Engineer: Which surface of the target does this nanobody cover? The target is a GLPGLI family protein from Winogradskyella.

Target sequence: MKLIISLFIFIQSFFVFSQGQVEANDIAHQNWYQSQKIKDSLVVELIKINQNDSTFIATFKVSEKLWDSFVEEQFKLKFPEYESWETRREIYGSQFDMLNYQFMKLYCDLRIATLYDLFEE

Starting nanobody: QLQLVESGGGLVQAGGSLRLSCTASGSTGNAGWFRQGPGKEREFVAVIFSDKVKQYYVDSVKGRFTISRDNAKNTLYLQMNSLKSEDTAVYYCAAKSATDTVPDLYWGKGTRVTVSS

Folding the sequences together gives this model.
């Protein structure tokens, strides 16, 4: 009786903890996705307004590529890549998805702010 | 840190007009509006430049919406005419600070606009 009740409480506590982290990961994912869609809408309009300016379009494509590369290198600084994926899971555990999306959102929001200034004729 | 407060949202019949306001706690650079319709993603609507009185609108609102600013009041406006049901959304003000050295975009909490048919 006492052992069965203790095991049940332990299982319920583990389940509640697992659900809390799953929800936090999903919230972080949705927050990043929202920022990405805002950025996407700005990119579409910037290309449209500048579609007849081949120099702008060429430069903009390079700028987007360099931004993505910069973010990738920043990611490696924040989450150092070790010999294997298992090492990252051992270090960061179940919260890694949340941390990854929060990182991606931060840089997406910074990019949005820089793109906002490019709406000139 | 810049704070933005939208106002002027409400219920309006199709074909009607509504004016949104966004009051900033300080001087702004480029400023504009985004919107998020039911079940949709937040999308860009319009922007006005601080130093040139230049403005840009997405095609879906061009000719119906007018963005303007009163720098003395630190206030941004969106005049919305000939409203359609697809204009139903939460409207968000977004602005850069004129004084920040970091490229940050600041957001209001949004004001709801509902266009009834």
């Amino acid at each position: 009786m006492k052992l069965i009740i203790s095991l049940f409480i332990f299982i319920q506590s583990f389940f509640v903890f697992s659900q809390g982290q799953v929800e936090a990961n999903d919230i972080a994912h949705q927050n990043w996705y929202q920022s990405q869609k805002i950025k996407d809408s700005l990119v579409v309009e910037l290309i449209k307004i500048n579609q007849n300016d081949s120099t702008f379009i060429a430069t903009f494509k390079v700028s987007e590529k360099l931004w993505d590369s910069f973010v990738e290198e920043q990611f490696k600084l924040k989450f150092p890549e070790y010999e294997s994926w298992e090492t990252r899971r051992e270090i960061y555990g179940s919260q890694f998805d949340m941390l990854n999306y929060q990182f991606m959102k931060l840089y997406c929001d910074l990019r949005i702010a820089t793109l906002y200034d490019l709406f000139e004729e | 840190q810049l704070q933005l407060v939208e106002s002027g949202g409400g219920l309006v019949q199709a074909g009607g007009s509504l004016r949104l306001s966004c009051t900033a706690s300080g001087s702004t650079g480029n400023a504009g509006w985004f919107r998020q319709g039911p079940g949709k993603e937040r999308e860009f609507v319009a922007v006005i430049f601080s130093d040139k009185v230049k403005q840009y609108y997405v095609d879906s609102v061009k000719g119906r919406f007018t963005i303007s600013r009163d720098n003395a009041k630190n206030t941004l406006y969106l005049q919305m005419n000939s409203l359609k049901s697809e204009d139903t959304a939460v409207y968000y003000c977004a602005a850069k600070s004129a004084t920040d050295t970091v490229p940050d975009l600041y957001w209001g909490k949004g004001t709801r606009v509902t266009v009834s048919s």

Analyst: It covers two helical stretches of the target, Tyr33 to Ile49 and Leu110 to Asp117, and the tail that follows. Numbering is sequential along each chain, with no antibody scheme. Every structure and outcome here is computed, and none is measured.

Engineer: So if I introduce N30W and G32Y into the binder, does binding go down?

Analyst: Yes, it is predicted to drop. Binder Asn30 grazes target Tyr116 and Asp117, and the Gly32 backbone hydrogen-bonds to that tyrosine. The variant has no reliable pose. Two large rings may crowd the site, but neither can be blamed alone.

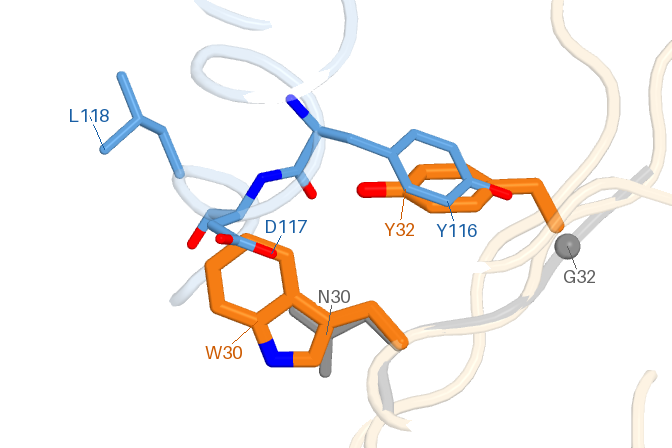
N30W and G32Y laid onto the earlier pose, with old side chains gray, new ones orange, and target Tyr116, Asp117 and Leu118 blue. Each close-up shows one of several predicted models, with close polar atoms joined by dashes; the text follows the consensus of the predictions, so the two can differ.

Engineer: Should F49Q with L105D be considered a downgrade from the start?

Analyst: Yes, a predicted downgrade. Binder Phe49 rests on target Phe119 and Glu120, and Leu105 on target Ala113 and Tyr116. The new contacts are uncertain, but polar replacements plausibly sacrifice hydrophobic packing.

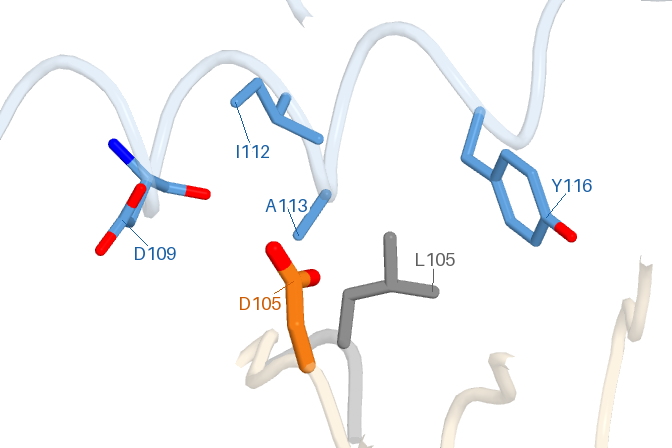
L105D laid onto the earlier pose, beside target Asp109, Ile112, Ala113 and Tyr116.

Engineer: If we introduce V53G, should we expect improvement?

Analyst: No, expect a decline. Binder Val53 has no consistent contact with the target, and the variant cannot be placed reliably, so contacts don't explain this.

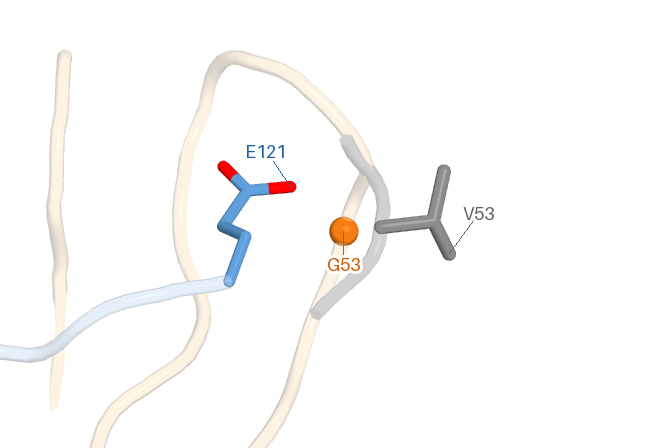
V53G, shown with target Glu121.

Engineer: What happens when the binder carries F49M and D104F?

Analyst: Predicted binding deteriorates. The edits replace the ring lying against target Phe119 and Glu120, and add bulk where binder Asp104 only brushes target Leu110 and Ala113. No dependable pose emerges, and either edit could be responsible.

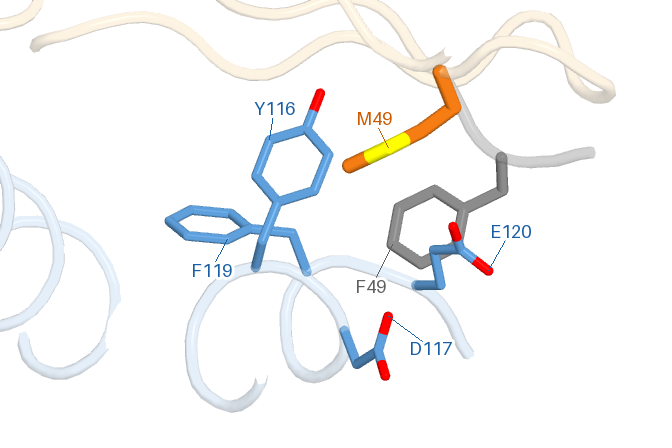
F49M beside target Tyr116, Asp117, Phe119 and Glu120.

Engineer: Does the F49Y variant bind less or more avidly than the start?

Analyst: Far more avidly, by prediction, and it becomes the incumbent. Binder Tyr49 keeps the packing on target Phe119 and Glu120, adds Asp117, and hydrogen-bonds to the target backbone at Tyr116, Asp117 and Phe119. Binder Lys54 also reaches target Glu120. The added hydroxyl probably satisfies exposed backbone groups, which phenylalanine cannot do.

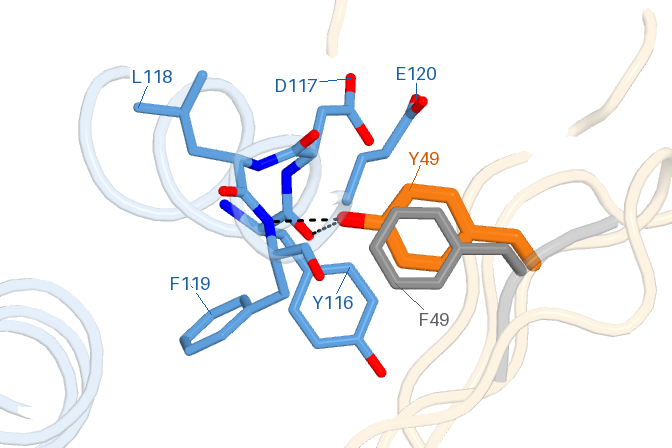
F49Y with the target stretch from Tyr116 to Glu120.

Engineer: Give me a call on D51K with D104T: keep, cut, or indifferent?

Analyst: Keep; modelled binding improves greatly, and both join F49Y in the incumbent. Binder position 51 makes no steady contact before or after, and Thr104 skims only target Ala113. Elsewhere, binder Asn30 and Lys52 gain hydrogen bonds to the target backbone at Tyr116 and Glu121 respectively, and Leu105 reaches target Ile112. The bonds from Asn30 to target Asp117 and from Tyr49 to target Phe119 go, as does the Lys54 contact. Shedding two negative charges may suit this acidic region, though neither edit is isolated.

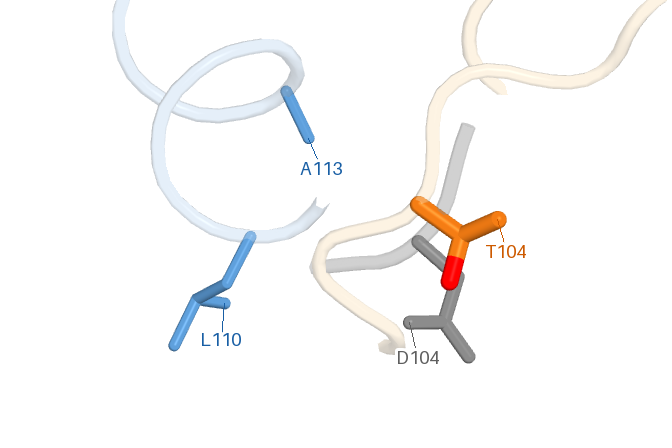
D104T beside target Leu110 and Ala113.

Engineer: If I introduce N30R, does binding go down?

Analyst: Yes, predicted binding drops sharply. Binder Asn30 now hydrogen-bonds to the target backbone at Tyr116 and Phe119. Arginine gives no trustworthy pose, and is probably too long to reproduce those bonds, however suitable its charge looks.

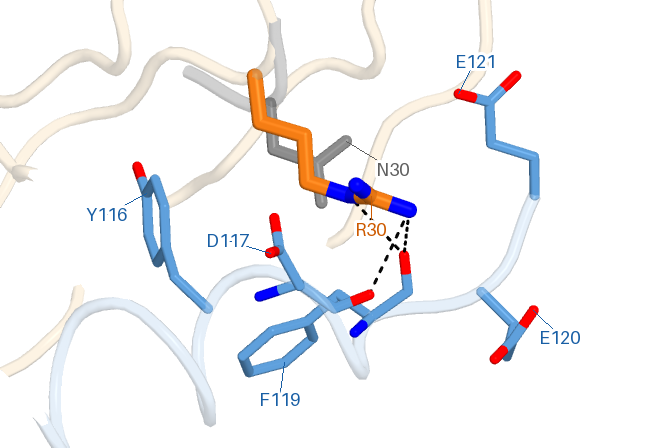
N30R with target Tyr116, Asp117 and Phe119 to Glu121.

Engineer: Is A31Y with T104M a downgrade from the incumbent?

Analyst: Yes, a large predicted downgrade. Binder Ala31 lightly touches target Tyr116, as Thr104 does target Ala113. The variant's placement is uncertain; these marginal positions may lack room for larger side chains.

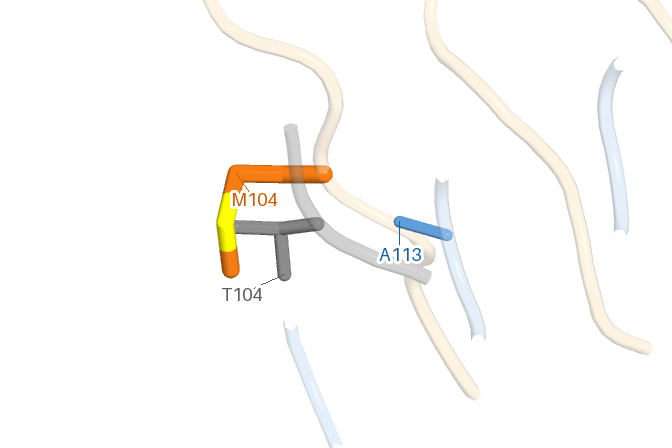
T104M beside target Ala113.

Engineer: Should we expect L105I to improve the binder?

Analyst: No, expect a steep decline. Both side chains lie against target Ile112, Ala113 and Tyr116. The variant even adds a bond from the binder's Ala94 backbone to target Tyr116, and packing of Pro103 on target Thr114. The contacts don't explain the loss, though branching nearer the backbone may fit less comfortably.

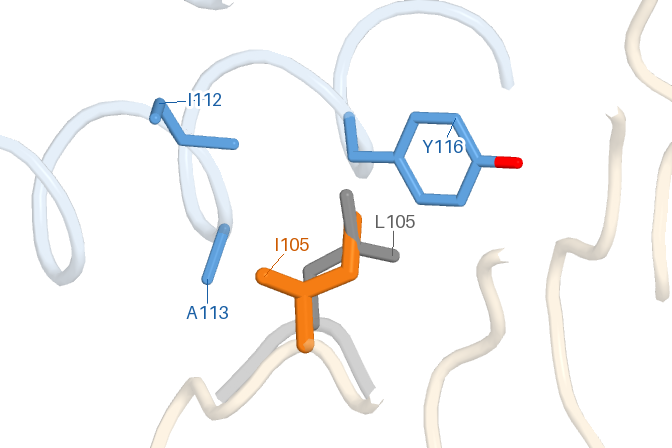
L105I with target Ile112, Ala113 and Tyr116.

Engineer: What happens to binding with N30Q and Y56I?

Analyst: It is expected to deteriorate badly. In the incumbent, Asn30 bonds to the target backbone, while Tyr56 hydrogen-bonds to target Glu45 and leans on target Ile49. The variant has no settled pose. Glutamine may overreach, and isoleucine lacks a hydroxyl, but their effects can't be separated.

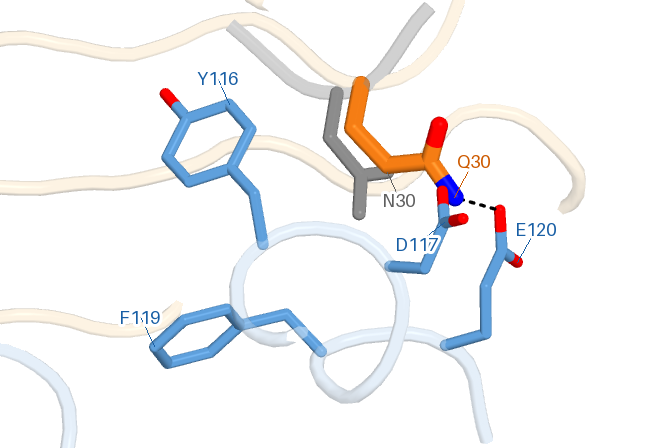
N30Q beside target Tyr116, Asp117, Phe119 and Glu120.

Engineer: Does Y49N with Y56K bind less or more avidly than the incumbent?

Analyst: Far less avidly, as modelled. Binder Asn49 merely grazes target Glu120 and Glu121, where tyrosine packs against Phe119 and Glu120. Binder Lys56 keeps target Ile49 but loses Glu45, despite the complementary charge, and binder Lys52 loses its bond to the tail. Loosening two patches together is the likely cost.

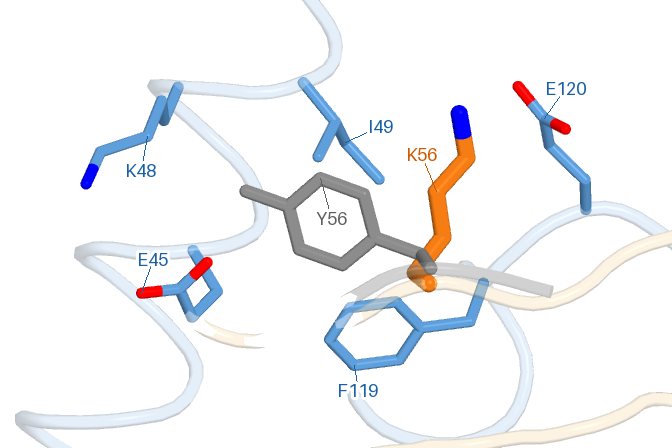
Y56K with target Glu45, Lys48, Ile49, Phe119 and Glu120.

Engineer: Your call on Y49W with Y56R: keep, cut, or indifferent?

Analyst: Cut; predicted binding worsens greatly. Binder Trp49 still covers target Phe119 and Glu120 and bonds to the Phe119 backbone. However, Arg56 retains only target Ile49, and binder Lys96 stops packing on target Asp117. Losing target Glu45 again looks costly, though tryptophan's bulk may contribute.

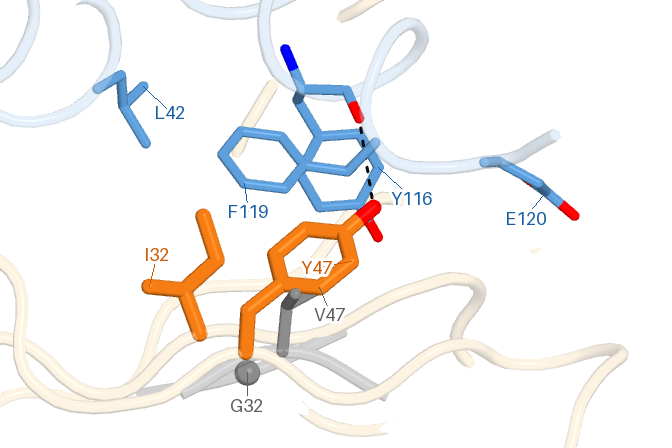
G32I and V47Y with target Leu42, Tyr116, Phe119 and Glu120.

Engineer: Taking G32I with V47Y, does binding go down?

Analyst: Yes, it is predicted to fall steeply. The binder's Gly32 backbone bonds to target Tyr116, and Val47 nestles against target Tyr116 and Phe119. No reliable pose results. Both variants that enlarge Gly32 fare poorly, suggesting tight space, although each carries another edit.

Engineer: And is A31L alone a downgrade?

Analyst: Yes, a large one in the prediction. Binder Ala31 only brushes target Tyr116, and the leucine variant cannot be positioned with confidence. So slight a contact hardly explains the loss, but together with the A31Y variant it suggests this position needs to stay small, perhaps to preserve the loop's shape.

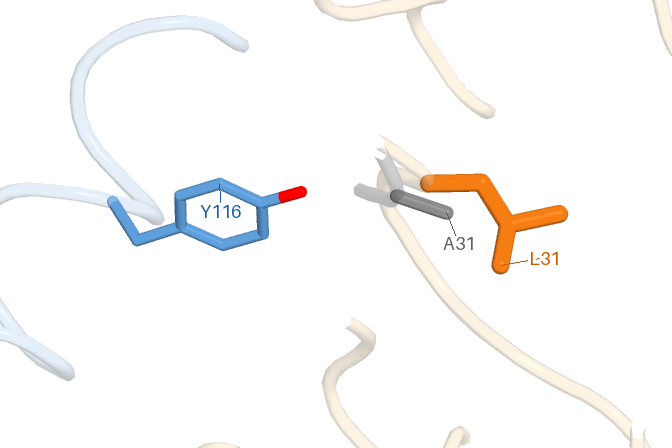
A31L beside target Tyr116.

Engineer: Returning to Y49W with Y56R, should we expect improvement over the incumbent as it stands?

Analyst: No, expect the same steep decline, since the incumbent is unchanged. Neither lysine nor arginine at binder position 56 engages target Glu45. Tyrosine's rigid ring probably holds its hydroxyl in place in a way those flexible chains cannot imitate.

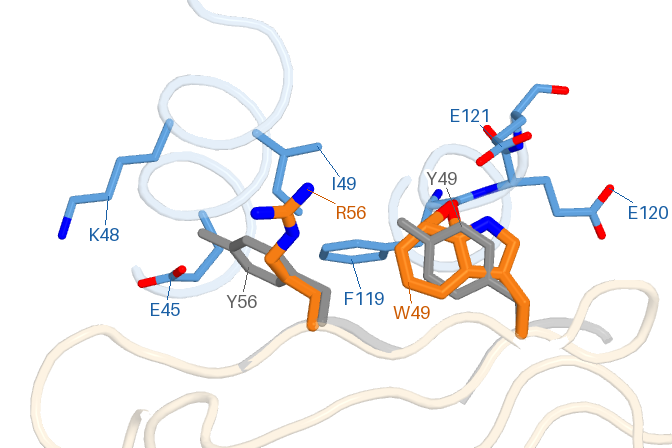
Y49W and Y56R with target Glu45, Lys48, Ile49 and Phe119 to Glu121.

Engineer: What happens when the binder carries N30L and Y49M?

Analyst: Computed binding deteriorates. Binder Leu30 trades hydrogen bonds for packing on target Tyr116, Asp117, Phe119 and Glu120, while Met49 shifts to target Glu121. Binder Ser50 and Ala94 gain backbone bonds and Lys52 switches to a salt bridge, but packing on target Leu110 and Ile112 is lost. Greasy contact seems a poor substitute for polar groups here.

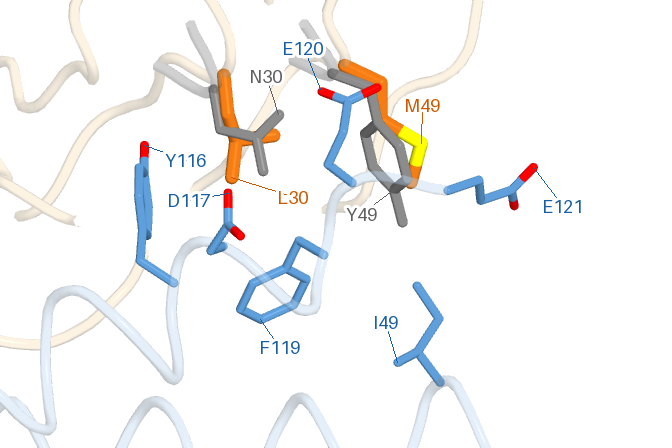
N30L and Y49M with target Ile49, Tyr116, Asp117 and Phe119 to Glu121.

Engineer: Does Y56K with K96R bind less or more avidly?

Analyst: Less avidly, by prediction. Binder Lys56 again loses target Glu45. Binder Arg96 preserves the salt bridge to target Asp117 and adds packing on Ala113, so position 56 is the likelier cause.

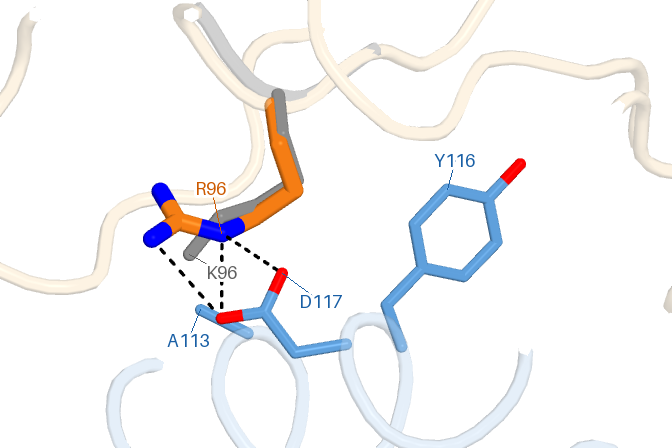
K96R beside target Ala113, Tyr116 and Asp117.

Engineer: And K52R with K96R: keep, cut, or indifferent?

Analyst: Indifferent; predicted binding is about flat, and the incumbent stays. Binder Arg52 replaces lysine's packing and hydrogen bond at target Glu121 with a salt bridge, while Arg96 again adds target Ala113. The edits may each be neutral, or may cancel.

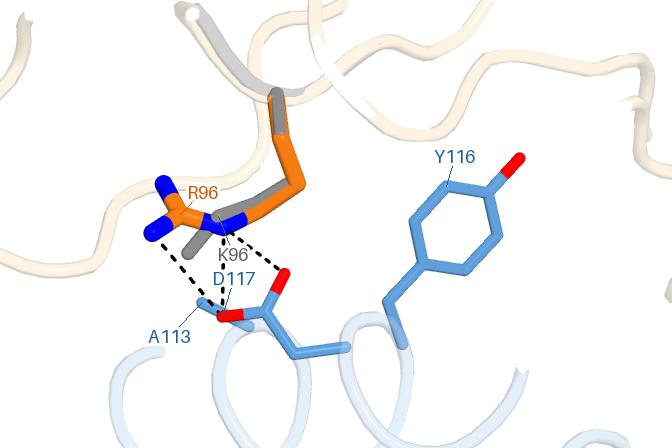
K96R with target Ala113, Tyr116 and Asp117.

Engineer: If I introduce Y49S, does binding go down?

Analyst: No, it holds roughly steady in the prediction, and the incumbent keeps Tyr49. Serine gives up packing on target Phe119 and Glu120 but bonds to the Glu120 backbone. Binder Lys96 gains a bond to the target's Ala113 backbone, while Tyr56 loses target Glu45, so that contact is not indispensable. A hydroxyl at binder position 49 may matter more than a ring.

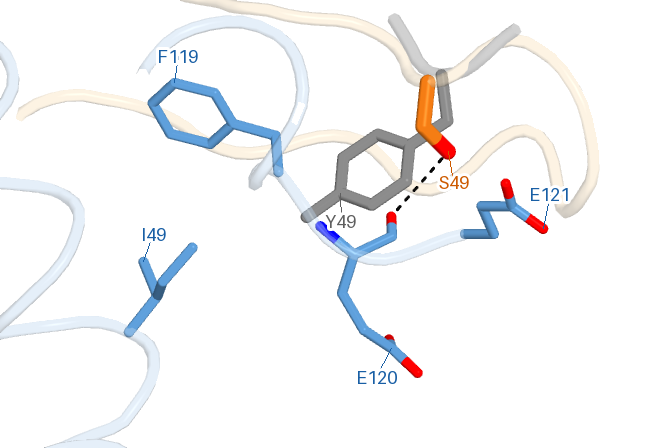
Y49S with target Ile49, Phe119, Glu120 and Glu121.

Engineer: Should V53G with K96R be considered a downgrade?

Analyst: No, a predicted upgrade, and both are carried forward. Where valine has no steady contact, binder Gly53 bonds through its backbone to target Glu121. Binder Lys52 now does likewise, replacing its earlier bond. Arg96 keeps the salt bridge to target Asp117 and adds packing on Ala113 and Tyr116. Glycine may let the loop turn toward the tail, but V53G alone fares worse than the start, so the gain seems to depend on the accompanying or earlier edits.

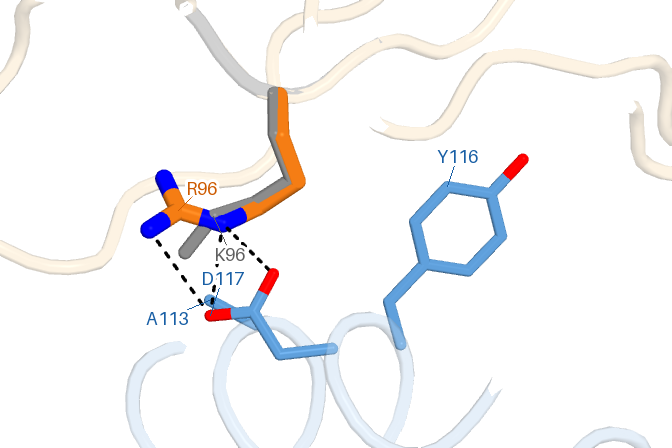
K96R shown against target Ala113, Tyr116 and Asp117.

Engineer: Which design is best overall?

Analyst: The one carrying F49Y, D51K, V53G, K96R and D104T. It is predicted to bind far better than the start, with a confidently modelled interface.

Final sequence: QLQLVESGGGLVQAGGSLRLSCTASGSTGNAGWFRQGPGKEREFVAVIYSKKGKQYYVDSVKGRFTISRDNAKNTLYLQMNSLKSEDTAVYYCAARSATDTVPTLYWGKGTRVTVSS

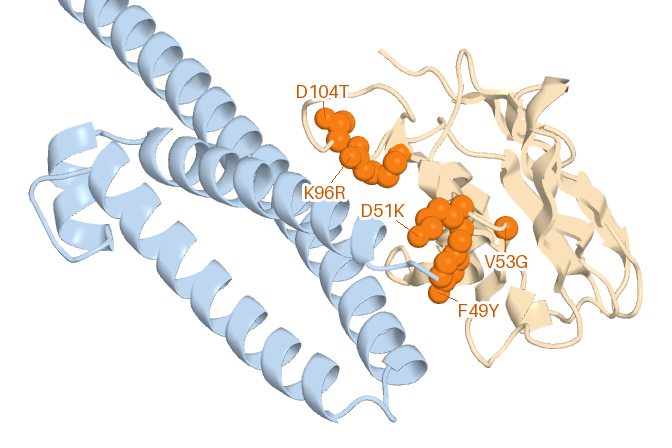
The final complex, with the target pale blue, the binder pale orange, and side chains that differ from the start as orange spheres.

Engineer: What does this target want from a binder?

Analyst: The predictions favor a hydrophobic centre, with binder Phe34, Phe44, Val47, Leu105 and Trp107 covering target Ile38, Leu42, Tyr116 and Phe119. Beside it, binder Tyr56 meets target Glu45 and Ile49, Asp59 pairs with target Lys48, and a positive residue at 96 pairs with target Asp117. The roles of binder Phe34, Phe44, Asp59 and Trp107 rest on contacts alone, since no variant changes them.

Along the target's acidic tail, they favor hydrogen bonding and less negative charge: asparagine at binder position 30, tyrosine or serine at 49, Lys51 together with Thr104, and, in that setting, Gly53 together with Arg96. They disfavor isoleucine at 105, replacing Asn30 and enlarging Ala31. On the evidence of paired edits, they also disfavor replacing Tyr56 or adding bulk at binder positions 32 and 47.